# Tuning an antibody Fv against a PqqD family protein

The target, a PqqD family protein from Leifsonia shinshuensis: MVHRHARAVVSVETAAGRWAVADVTDFRQFVLTGTSGALWRSFDGHAPDGELVDRLLAAYPGHPASARAECRALIDELVTLRLLEPTHRPEQEQADDAGNGAAR

The starting Fv, heavy and light variable domains: VH: QVQLQESGPGLVAPSQSLSITCTVSGFPSTSGNLNWVRQPPGKGLEWLGMILPILGSTYNSALKSRLSISKDNSKSQVFLKMNSLHTDDTARYYCARNENAAIRYWGQGTTLTVSS VL: DIVLTQSPASLSASVGETVTITCRASGNIGFYLAWYQQKQGKSPQLLVYYESYLVDGVPSRFSGSGSGTQYSLKINSLQPDDFGSYYCQHYYRLPYTFGGGTKLEIK

Predicted structure:
């Protein structure tokens, strides 16, 4: 899956690996630290999540065996919070999706 | 492989409080998104709430005043508490975990009967 | 809160038939829609997420479609194992809600 920062979200890095994140439409505010903070900037709408996680974990060769699953869980939370959004709708017939968000 | 198991009291009197425990294995239990869902006998599914590592707990709007979801990381457990039980709270209660933002893995559920 | 209205509430069909179950949302939920199957006495199982993406191992005779506020689950060539209840659910924003369900029975 490929993700980007949601369009309604703004963020500022307040310290190394610490992000202040806000949704400008409903004014929810979040602070991302630790693993979620480390991943946050890397979501660019192009790289698959697996590659981003691989790069992070390659920088920490002593990471626990659970670290990949923990990264995936944090990404799922960021999507749940609508801080990340998928860049493409997963589609069986991508060329003919009349509802592909043409209004967007 | 993620495994979820609910355990609860089975039978509770009206006006009392409920506590149901979800035990999670096969994944760091409290780092992921975990939902509670109930199903009254012969009826549909009702989302009760979820606990998120960053946001914490969030709830069904109609039940928010009676619900509490919490976790114990050291035991890989998540708890659903509900106060002021009514007979209408009789249902099968499930814990369920997200993958790819959708609810993916379900426990087998535990039945709660609220009866005097 | 976003309300999901499923139709029909119940449906009788024969093995080999094609059926369509619909889900209407009270507000735009984009593609943040999932479909679940629940066989009698069992836990629900995820079939479709992001509107049209099949979970690994789900037969290709299942297909999800729709956009905005109108969604469908289509089951081609019904098999005996397909009978049970079906639920739509949105995860566009908190709180989540389920549709009322569709019971699919053998004719």
């Amino acid at each position: 899956m490929v993700h980007r920062h949601a369009r309604a979200v703004v963020s500022v890095e307040t310290a190394a690996g610490r992000w202040a994140v806000a949704d400008v439409t409903d004014f929810r505010q979040f602070v991302l630290t630790g693993t979620s903070g480390a991943l946050w900037r890397s979501f660019d709408g192009h790289a698959p999540d697996g590659e981003l996680v691989d790069r992070l974990l390659a920088a920490y060769p002593g990471h626990p065996a659970s670290a990949r699953a923990e990264c995936r869980a944090l990404i799922d939370e960021l999507v749940t919070l609508r801080l990340l959004e998928p860049t493409h709708r997963p589609e069986q017939e991508q060329a003919d999706d009349a509802g592909n968000g043409a209004a967007r | 492989q993620v495994q979820l198991q609910e355990s609860g009291p089975g039978l509770v009197a009206p006006s009392q409080s409920l506590s149901i425990t979800c035990t999670v294995s096969g994944f760091p239990s409290t780092s992921g998104n975990l939902n509670w869902v109930r199903q009254p006998p012969g009826k549909g599914l009702e989302w009760l709430g979820m606990i998120l590592p960053i946001l914490g707990s969030t709830y069904n709007s109609a039940l928010k005043s009676r619900l509490s979801i919490s976790k114990d990381n050291s035991k890989s457990q998540v708890f659903l508490k509900m106060n002021s039980l009514h007979t209408d709270d009789t249902a099968r209660y499930y814990c369920a975990r997200n993958e790819n933002a959708a609810i993916r893995y379900w426990g087998q559920g535990t039945t709660l009967t609220v009866s005097s | 809160d976003i309300v999901l209205t499923q139709s029909p509430a119940s449906l009788s069909a024969s093995v080999g038939e094609t059926v369509t179950i619909t889900c209407r949302a009270s507000g735009n939920i984009g593609f943040y829609l999932a479909w679940y199957q629940q066989k009698q006495g069992k836990s629900p199982q995820l079939l479709v997420y992001y509107e049209s993406y099949l979970v690994d191992g789900v037969p290709s005779r299942f297909s999800g479609s729709g956009s905005g506020t109108q969604y469908s689950l289509k089951i081609n060539s019904l098999q005996p194992d397909d009978f049970g209840s079906y639920y739509c659910q949105h995860y566009y924003r908190l709180p989540y809600t389920f549709g009322g369900g569709t019971k699919l029975e053998i004719k």

The heavy chain starts out against a target helix bearing Asp76, Glu77, Thr80 and Leu81. The light chain meets target Met1 and the stretch from Arg82 to Pro90. Numbering is sequential along each chain, and each variant is compared with the template, the best design so far. All structures and binding effects here are computed predictions, not measurements.

## Heavy-chain G32E + L52E, light-chain Y50D

Q: Are these mutations predicted to impair binding?

A: Yes, severely, and the template stays. The variant has no reliable pose. In the template, heavy-chain Gly32 grazes target Ala73, heavy-chain Leu52 rests on target Glu77 and Thr80, and light-chain Tyr50 covers target Met1, Pro86 and Pro90. Acids plausibly suit neither the acidic helix nor the nonpolar prolines.

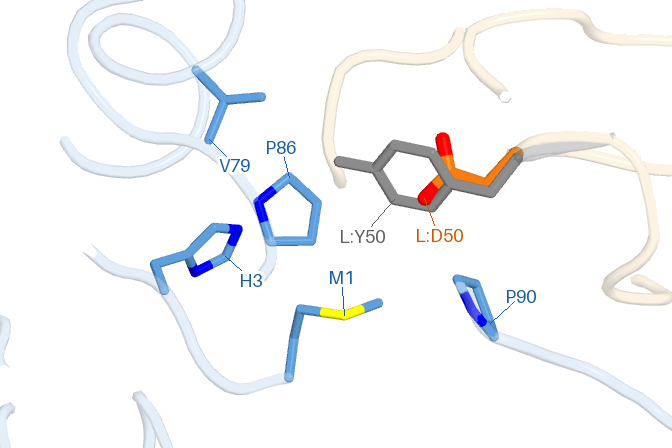
Light-chain Y50D, overlaid on the template's pose near target Met1, Pro86 and Pro90, with the old side chain gray, the new orange and target residues blue. Each close-up shows one of several predicted models, with close polar atoms joined by dashes; only those that persist from model to model count as bonds in the text.

## Heavy-chain I54R + L55F

Q: Does this pair cost us any predicted binding?

A: No, it gains, and becomes the template. Like the isoleucine before it, heavy-chain Arg54 touches target Glu77 and makes a backbone hydrogen bond there, but it adds salt bridges to target Glu70 and Glu77 and packing on Leu74. Heavy-chain Phe55 gives up leucine's backbone bond to target Glu77, keeps Leu81 and reaches Phe30. Complementary charge and broader hydrophobic contact may both help.

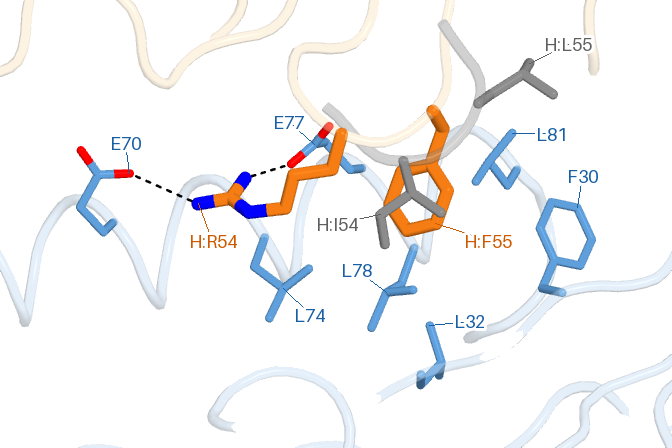
Heavy-chain I54R + L55F with target Phe30, Glu70, Leu74, Glu77 and Leu81.

## Heavy-chain N33A + N98L + N100D

Q: Is this set positive, negative or null for predicted affinity?

A: Positive, most likely, and all three carry forward. Heavy-chain Ala33 loses asparagine's hydrogen bond to target Thr80, and heavy-chain Leu98 only brushes the target, much as asparagine did. Heavy-chain Asp100 keeps a backbone bond to target Asp76 but brings like charges together. These contacts do not explain the gain.

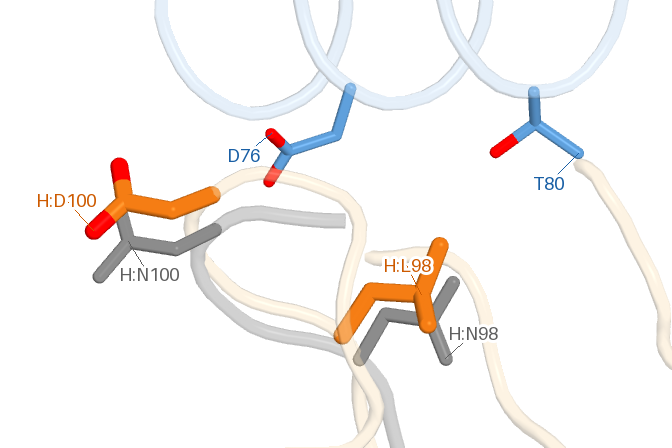
Heavy-chain N98L + N100D with target Asp76 and Thr80.

## Heavy-chain P53L + F55N, light-chain Y53W

Q: Do these mutations impair modelled binding?

A: Yes, badly, so none is kept. Heavy-chain Leu53 adds packing on target Ala73 and Leu74. Heavy-chain Asn55 hydrogen-bonds to target Glu77 but abandons Phe30, Leu32 and Leu78, a hydrophobic patch that a small amide probably cannot cover. Light-chain Trp53 trades target Met1, Glu93 and Gln94 for Pro90.

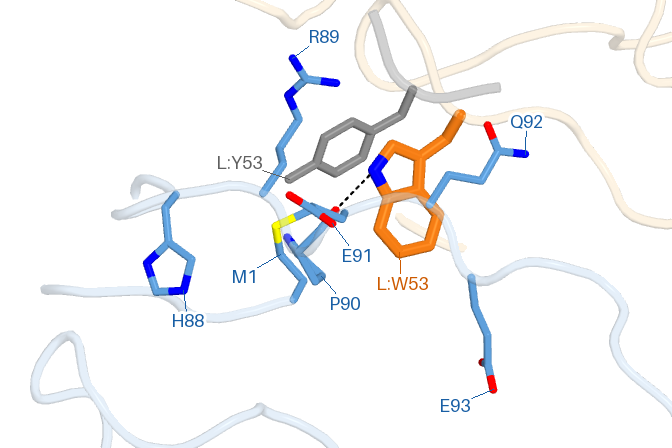
Light-chain Y53W with target Met1, Pro90 and Glu93.

## Heavy-chain D100Y, light-chain Y32V

Q: Is there a predicted cost in binding?

A: Yes, binding weakens, and the template stands. Heavy-chain Tyr100 removes the like-charge pairing with target Asp76 and packs on target Arg72. However, light-chain Val32 loses tyrosine's hold on target Arg82 and Pro86, which may outweigh any benefit.

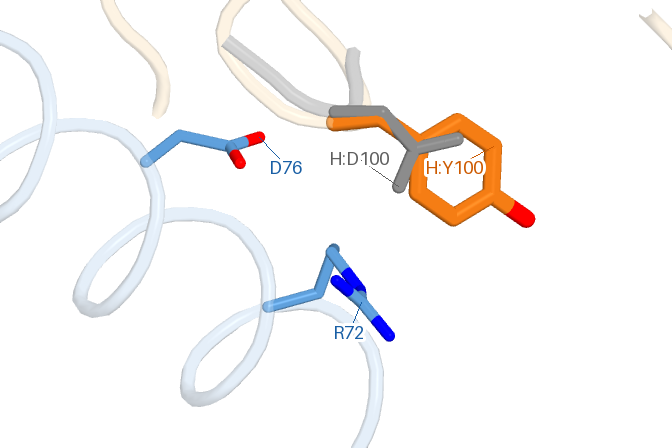
Heavy-chain D100Y with target Arg72 and Asp76.

## Heavy-chain L52Y + F55M, light-chain Y32E

Q: How does this set rate for predicted affinity?

A: Strongly negative, so it is dropped. No dependable pose emerges. The mutations disturb heavy-chain Leu52 on target Glu77, Thr80 and Leu81, heavy-chain Phe55 on the hydrophobic patch, and light-chain Tyr32 on target Arg82 and Pro86. Any of these could be responsible.

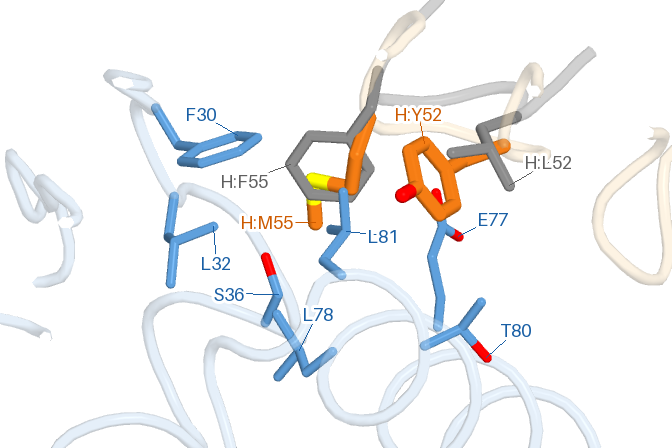
Heavy-chain L52Y + F55M with target Phe30, Leu32, Glu77, Thr80 and Leu81.

## Heavy-chain S31E + S57T

Q: Is this pair expected to impair binding?

A: No; binding is left about intact, and the template is unchanged. Heavy-chain Glu31 packs on target Glu70, which serine only skimmed, while heavy-chain position 57 makes no lasting contact either way. Both seem peripheral.

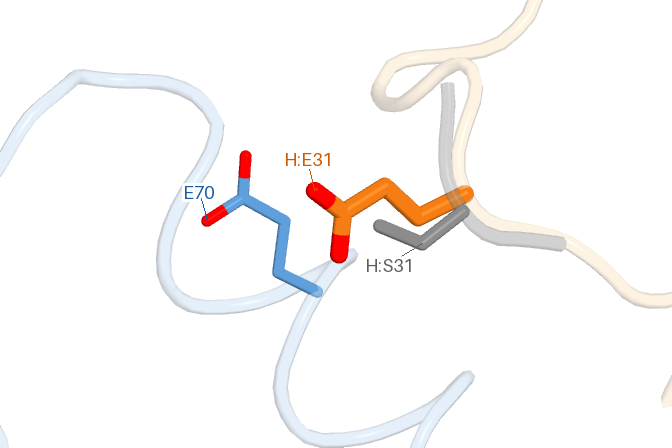
Heavy-chain S31E with target Glu70.

## Heavy-chain G32N + P53L

Q: Do we pay for these in modelled binding?

A: Yes, some is lost, and we keep the template. Heavy-chain Asn32 settles on target Ala73, and heavy-chain Leu53 gains target Leu74 and a backbone bond to Glu77. Meanwhile heavy-chain Leu52, Arg54 and Phe55 lose packing on target Thr80, Glu77 and Leu78, respectively. The added bulk may shift the loop.

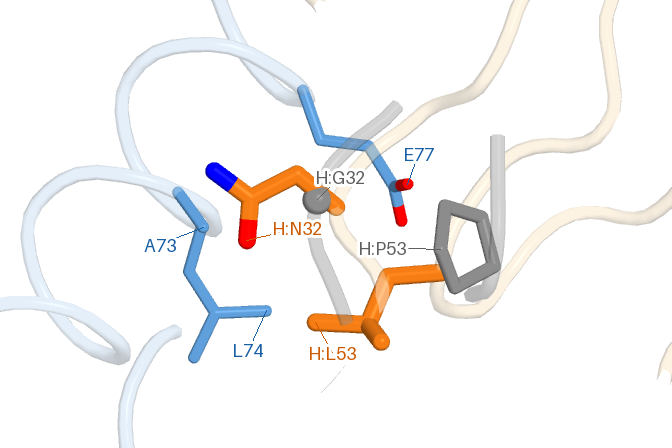
Heavy-chain G32N + P53L with target Ala73, Leu74 and Glu77.

## Heavy-chain P53E, light-chain L94W

Q: Positive, negative or null for computed affinity?

A: Null, most likely, and neither is adopted. Heavy-chain Glu53 swaps proline's packing on target Glu77 for a backbone bond. Light-chain Trp94 keeps target Thr80 and adds Leu81. Heavy-chain Leu52 and Arg54 again lose some packing, so gains and losses may cancel.

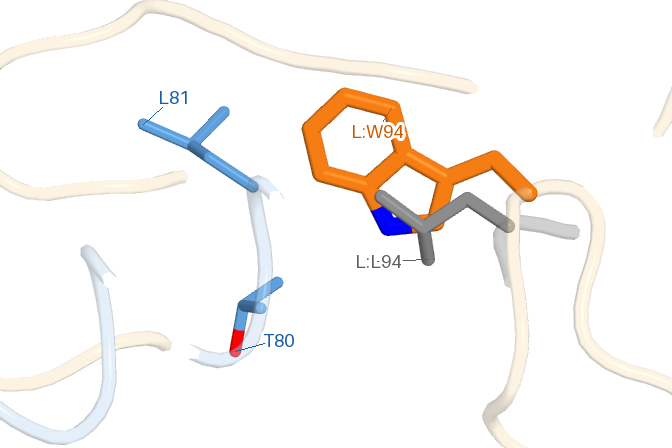
Light-chain L94W with target Thr80 and Leu81.

## Heavy-chain S29L, light-chain F31I

Q: Is binding predicted to suffer?

A: Yes, greatly, and the template remains. Heavy-chain Leu29 loses serine's contacts with target Ala69 and Glu70. Light-chain Ile31 holds target Pro86 but not Pro90. Heavy-chain Phe55 also slips off target Leu32 and Leu78, suggesting that the disturbance spreads.

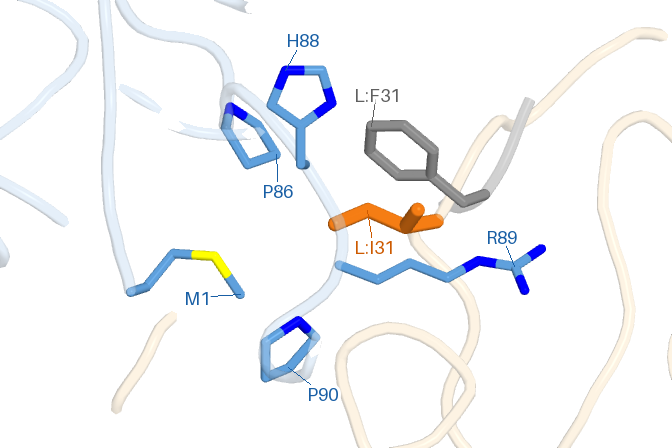
Light-chain F31I with target Pro86 and Pro90.

## Heavy-chain S29E + A33S

Q: Does this pair cost anything in predicted binding?

A: No; binding holds roughly level, and the template stays. Heavy-chain Glu29 retains only a faint touch on target Ala69, and heavy-chain Ser33 grazes target Glu77 as alanine did. Serine's contacts at heavy-chain position 29 thus look dispensable. Light-chain Phe31 loses target Pro90 here too, so that loss alone hardly explains the previous result.

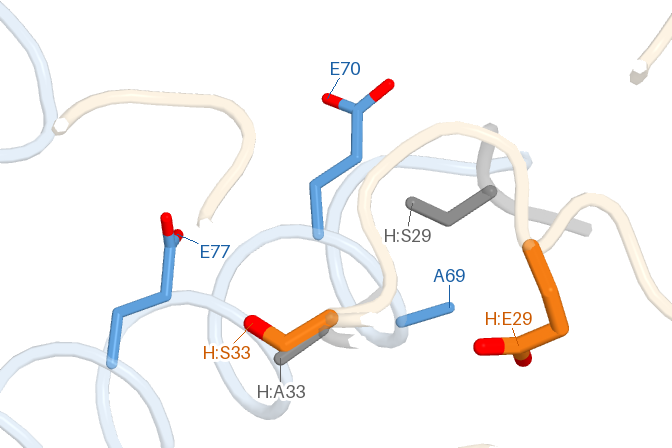
Heavy-chain S29E + A33S with target Ala69, Glu70 and Glu77.

## Heavy-chain P53V + R54F, light-chain F31I

Q: How should we rate these for modelled affinity?

A: Very negative, and all are discarded. Heavy-chain Val53 exchanges packing for a backbone bond to target Glu77. Heavy-chain Phe54 lies on target Glu70, Ala73 and Leu74 but cannot form arginine's salt bridge to Glu77, a plausible cost. Light-chain Ile31 trades target Pro90 for Arg89, and heavy-chain Leu52 leaves target Thr80 and Leu81.

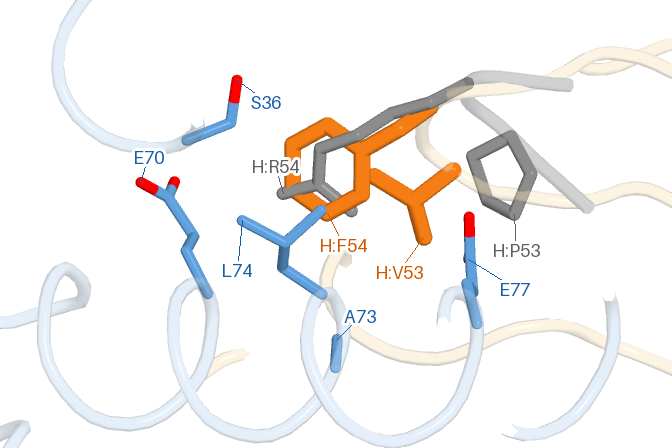
Heavy-chain P53V + R54F with target Glu70, Ala73, Leu74 and Glu77.

## Heavy-chain F55Y, light-chain F31L

Q: Do these mutations impair predicted binding?

A: Yes, it is impaired, so the template stands. Heavy-chain Tyr55 loses target Leu32 and Leu78, perhaps because its hydroxyl fits poorly among leucines. Light-chain Leu31 contacts target Arg89 instead of Pro86 and Pro90, whose rings may prefer an aromatic face.

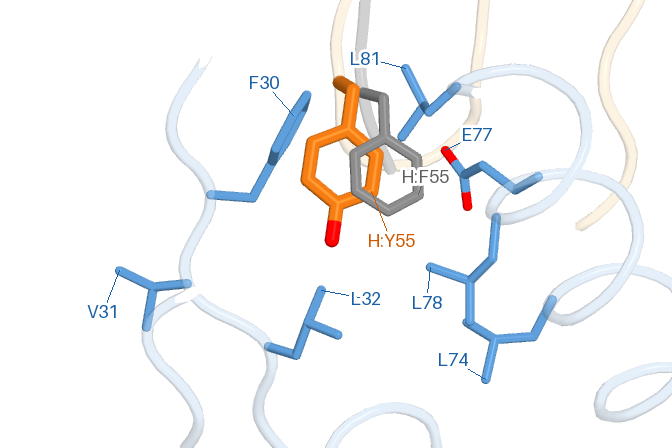
Heavy-chain F55Y with target Phe30, Leu32, Leu78 and Leu81.

## Light-chain Y53I + Y96W

Q: Does this pair cost us any computed binding?

A: No, it gains binding and becomes the template. Light-chain Ile53 leaves target Met1, Glu93 and Gln94 to pack on Pro90, Glu91 and Gln92. Light-chain Leu54 and Gly66 acquire backbone bonds to target Gln92 and Arg89, respectively, suggesting that the smaller side chain lets this loop approach. Light-chain Trp96 packs on target Thr80, which tyrosine scarcely reached. Either mutation could supply the gain.

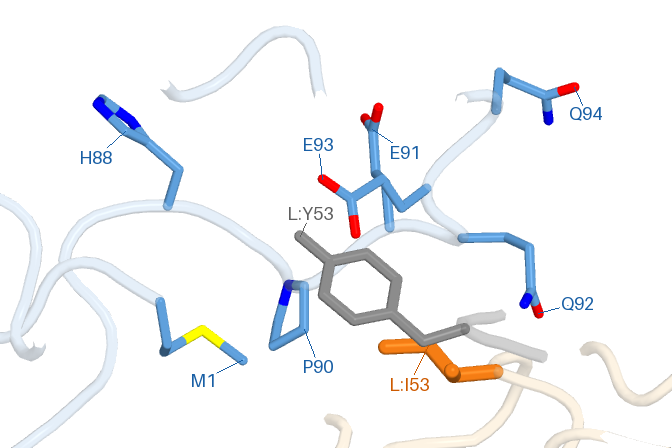
Light-chain Y53I with target Met1, Pro90, Glu91 and Gln92.

## Heavy-chain R54S, light-chain F31I

Q: Is this pair positive, negative or null for predicted affinity?

A: Negative, most likely, and neither is kept. Heavy-chain Ser54 hydrogen-bonds to target Glu77 but loses the salt bridge and the contacts with Glu70 and Leu74. Light-chain Ile31 keeps target Arg89 and Pro90 but loses Pro86. Lost charge and reduced packing may both matter.

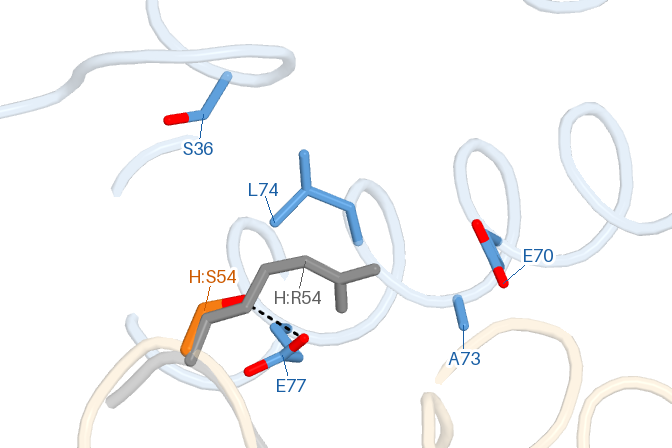
Heavy-chain R54S with target Glu70, Leu74 and Glu77.

## What the target wants

The best design carries heavy-chain N33A + I54R + L55F + N98L + N100D and light-chain Y53I + Y96W. It is predicted to bind far better than the start, with a confidently modelled interface.

Its sequence: VH: QVQLQESGPGLVAPSQSLSITCTVSGFPSTSGALNWVRQPPGKGLEWLGMILPRFGSTYNSALKSRLSISKDNSKSQVFLKMNSLHTDDTARYYCARLEDAAIRYWGQGTTLTVSS VL: DIVLTQSPASLSASVGETVTITCRASGNIGFYLAWYQQKQGKSPQLLVYYESILVDGVPSRFSGSGSGTQYSLKINSLQPDDFGSYYCQHYYRLPWTFGGGTKLEIK

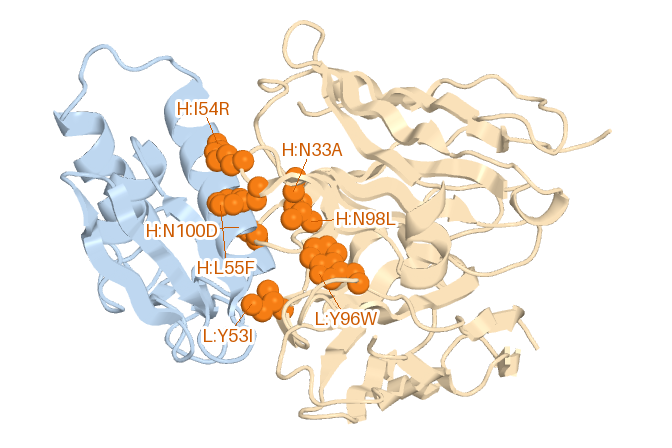
The final complex, with the target pale blue, the binder pale orange and side chains that differ from the start as orange spheres.

On the heavy chain, the predictions favor Leu52 against target Thr80 and Leu81, a long positive side chain at 54 for target Glu70 and Glu77, and phenylalanine at 55 on the patch around target Phe30, Leu32 and Leu78. Heavy-chain Asp100 and Ala101 hold target Asp76 through backbone bonds.

On the light chain, they favor aromatics at 31, 32 and 50 along the target's Arg82 to Pro90 stretch, with Glu51 pairing with target Arg89. They also favor light-chain Ile53 on the target's Pro90 to Gln92 loop, together with Trp96 on target Thr80.

Because every variant combines mutations, these preferences are inferences. The predictions argue against removing the charge at heavy-chain 54, replacing heavy-chain Leu52 or Phe55, or giving up the rings at light-chain 31, 32 and 50. Extra contacts are no guarantee of better predicted binding when the central packing loosens.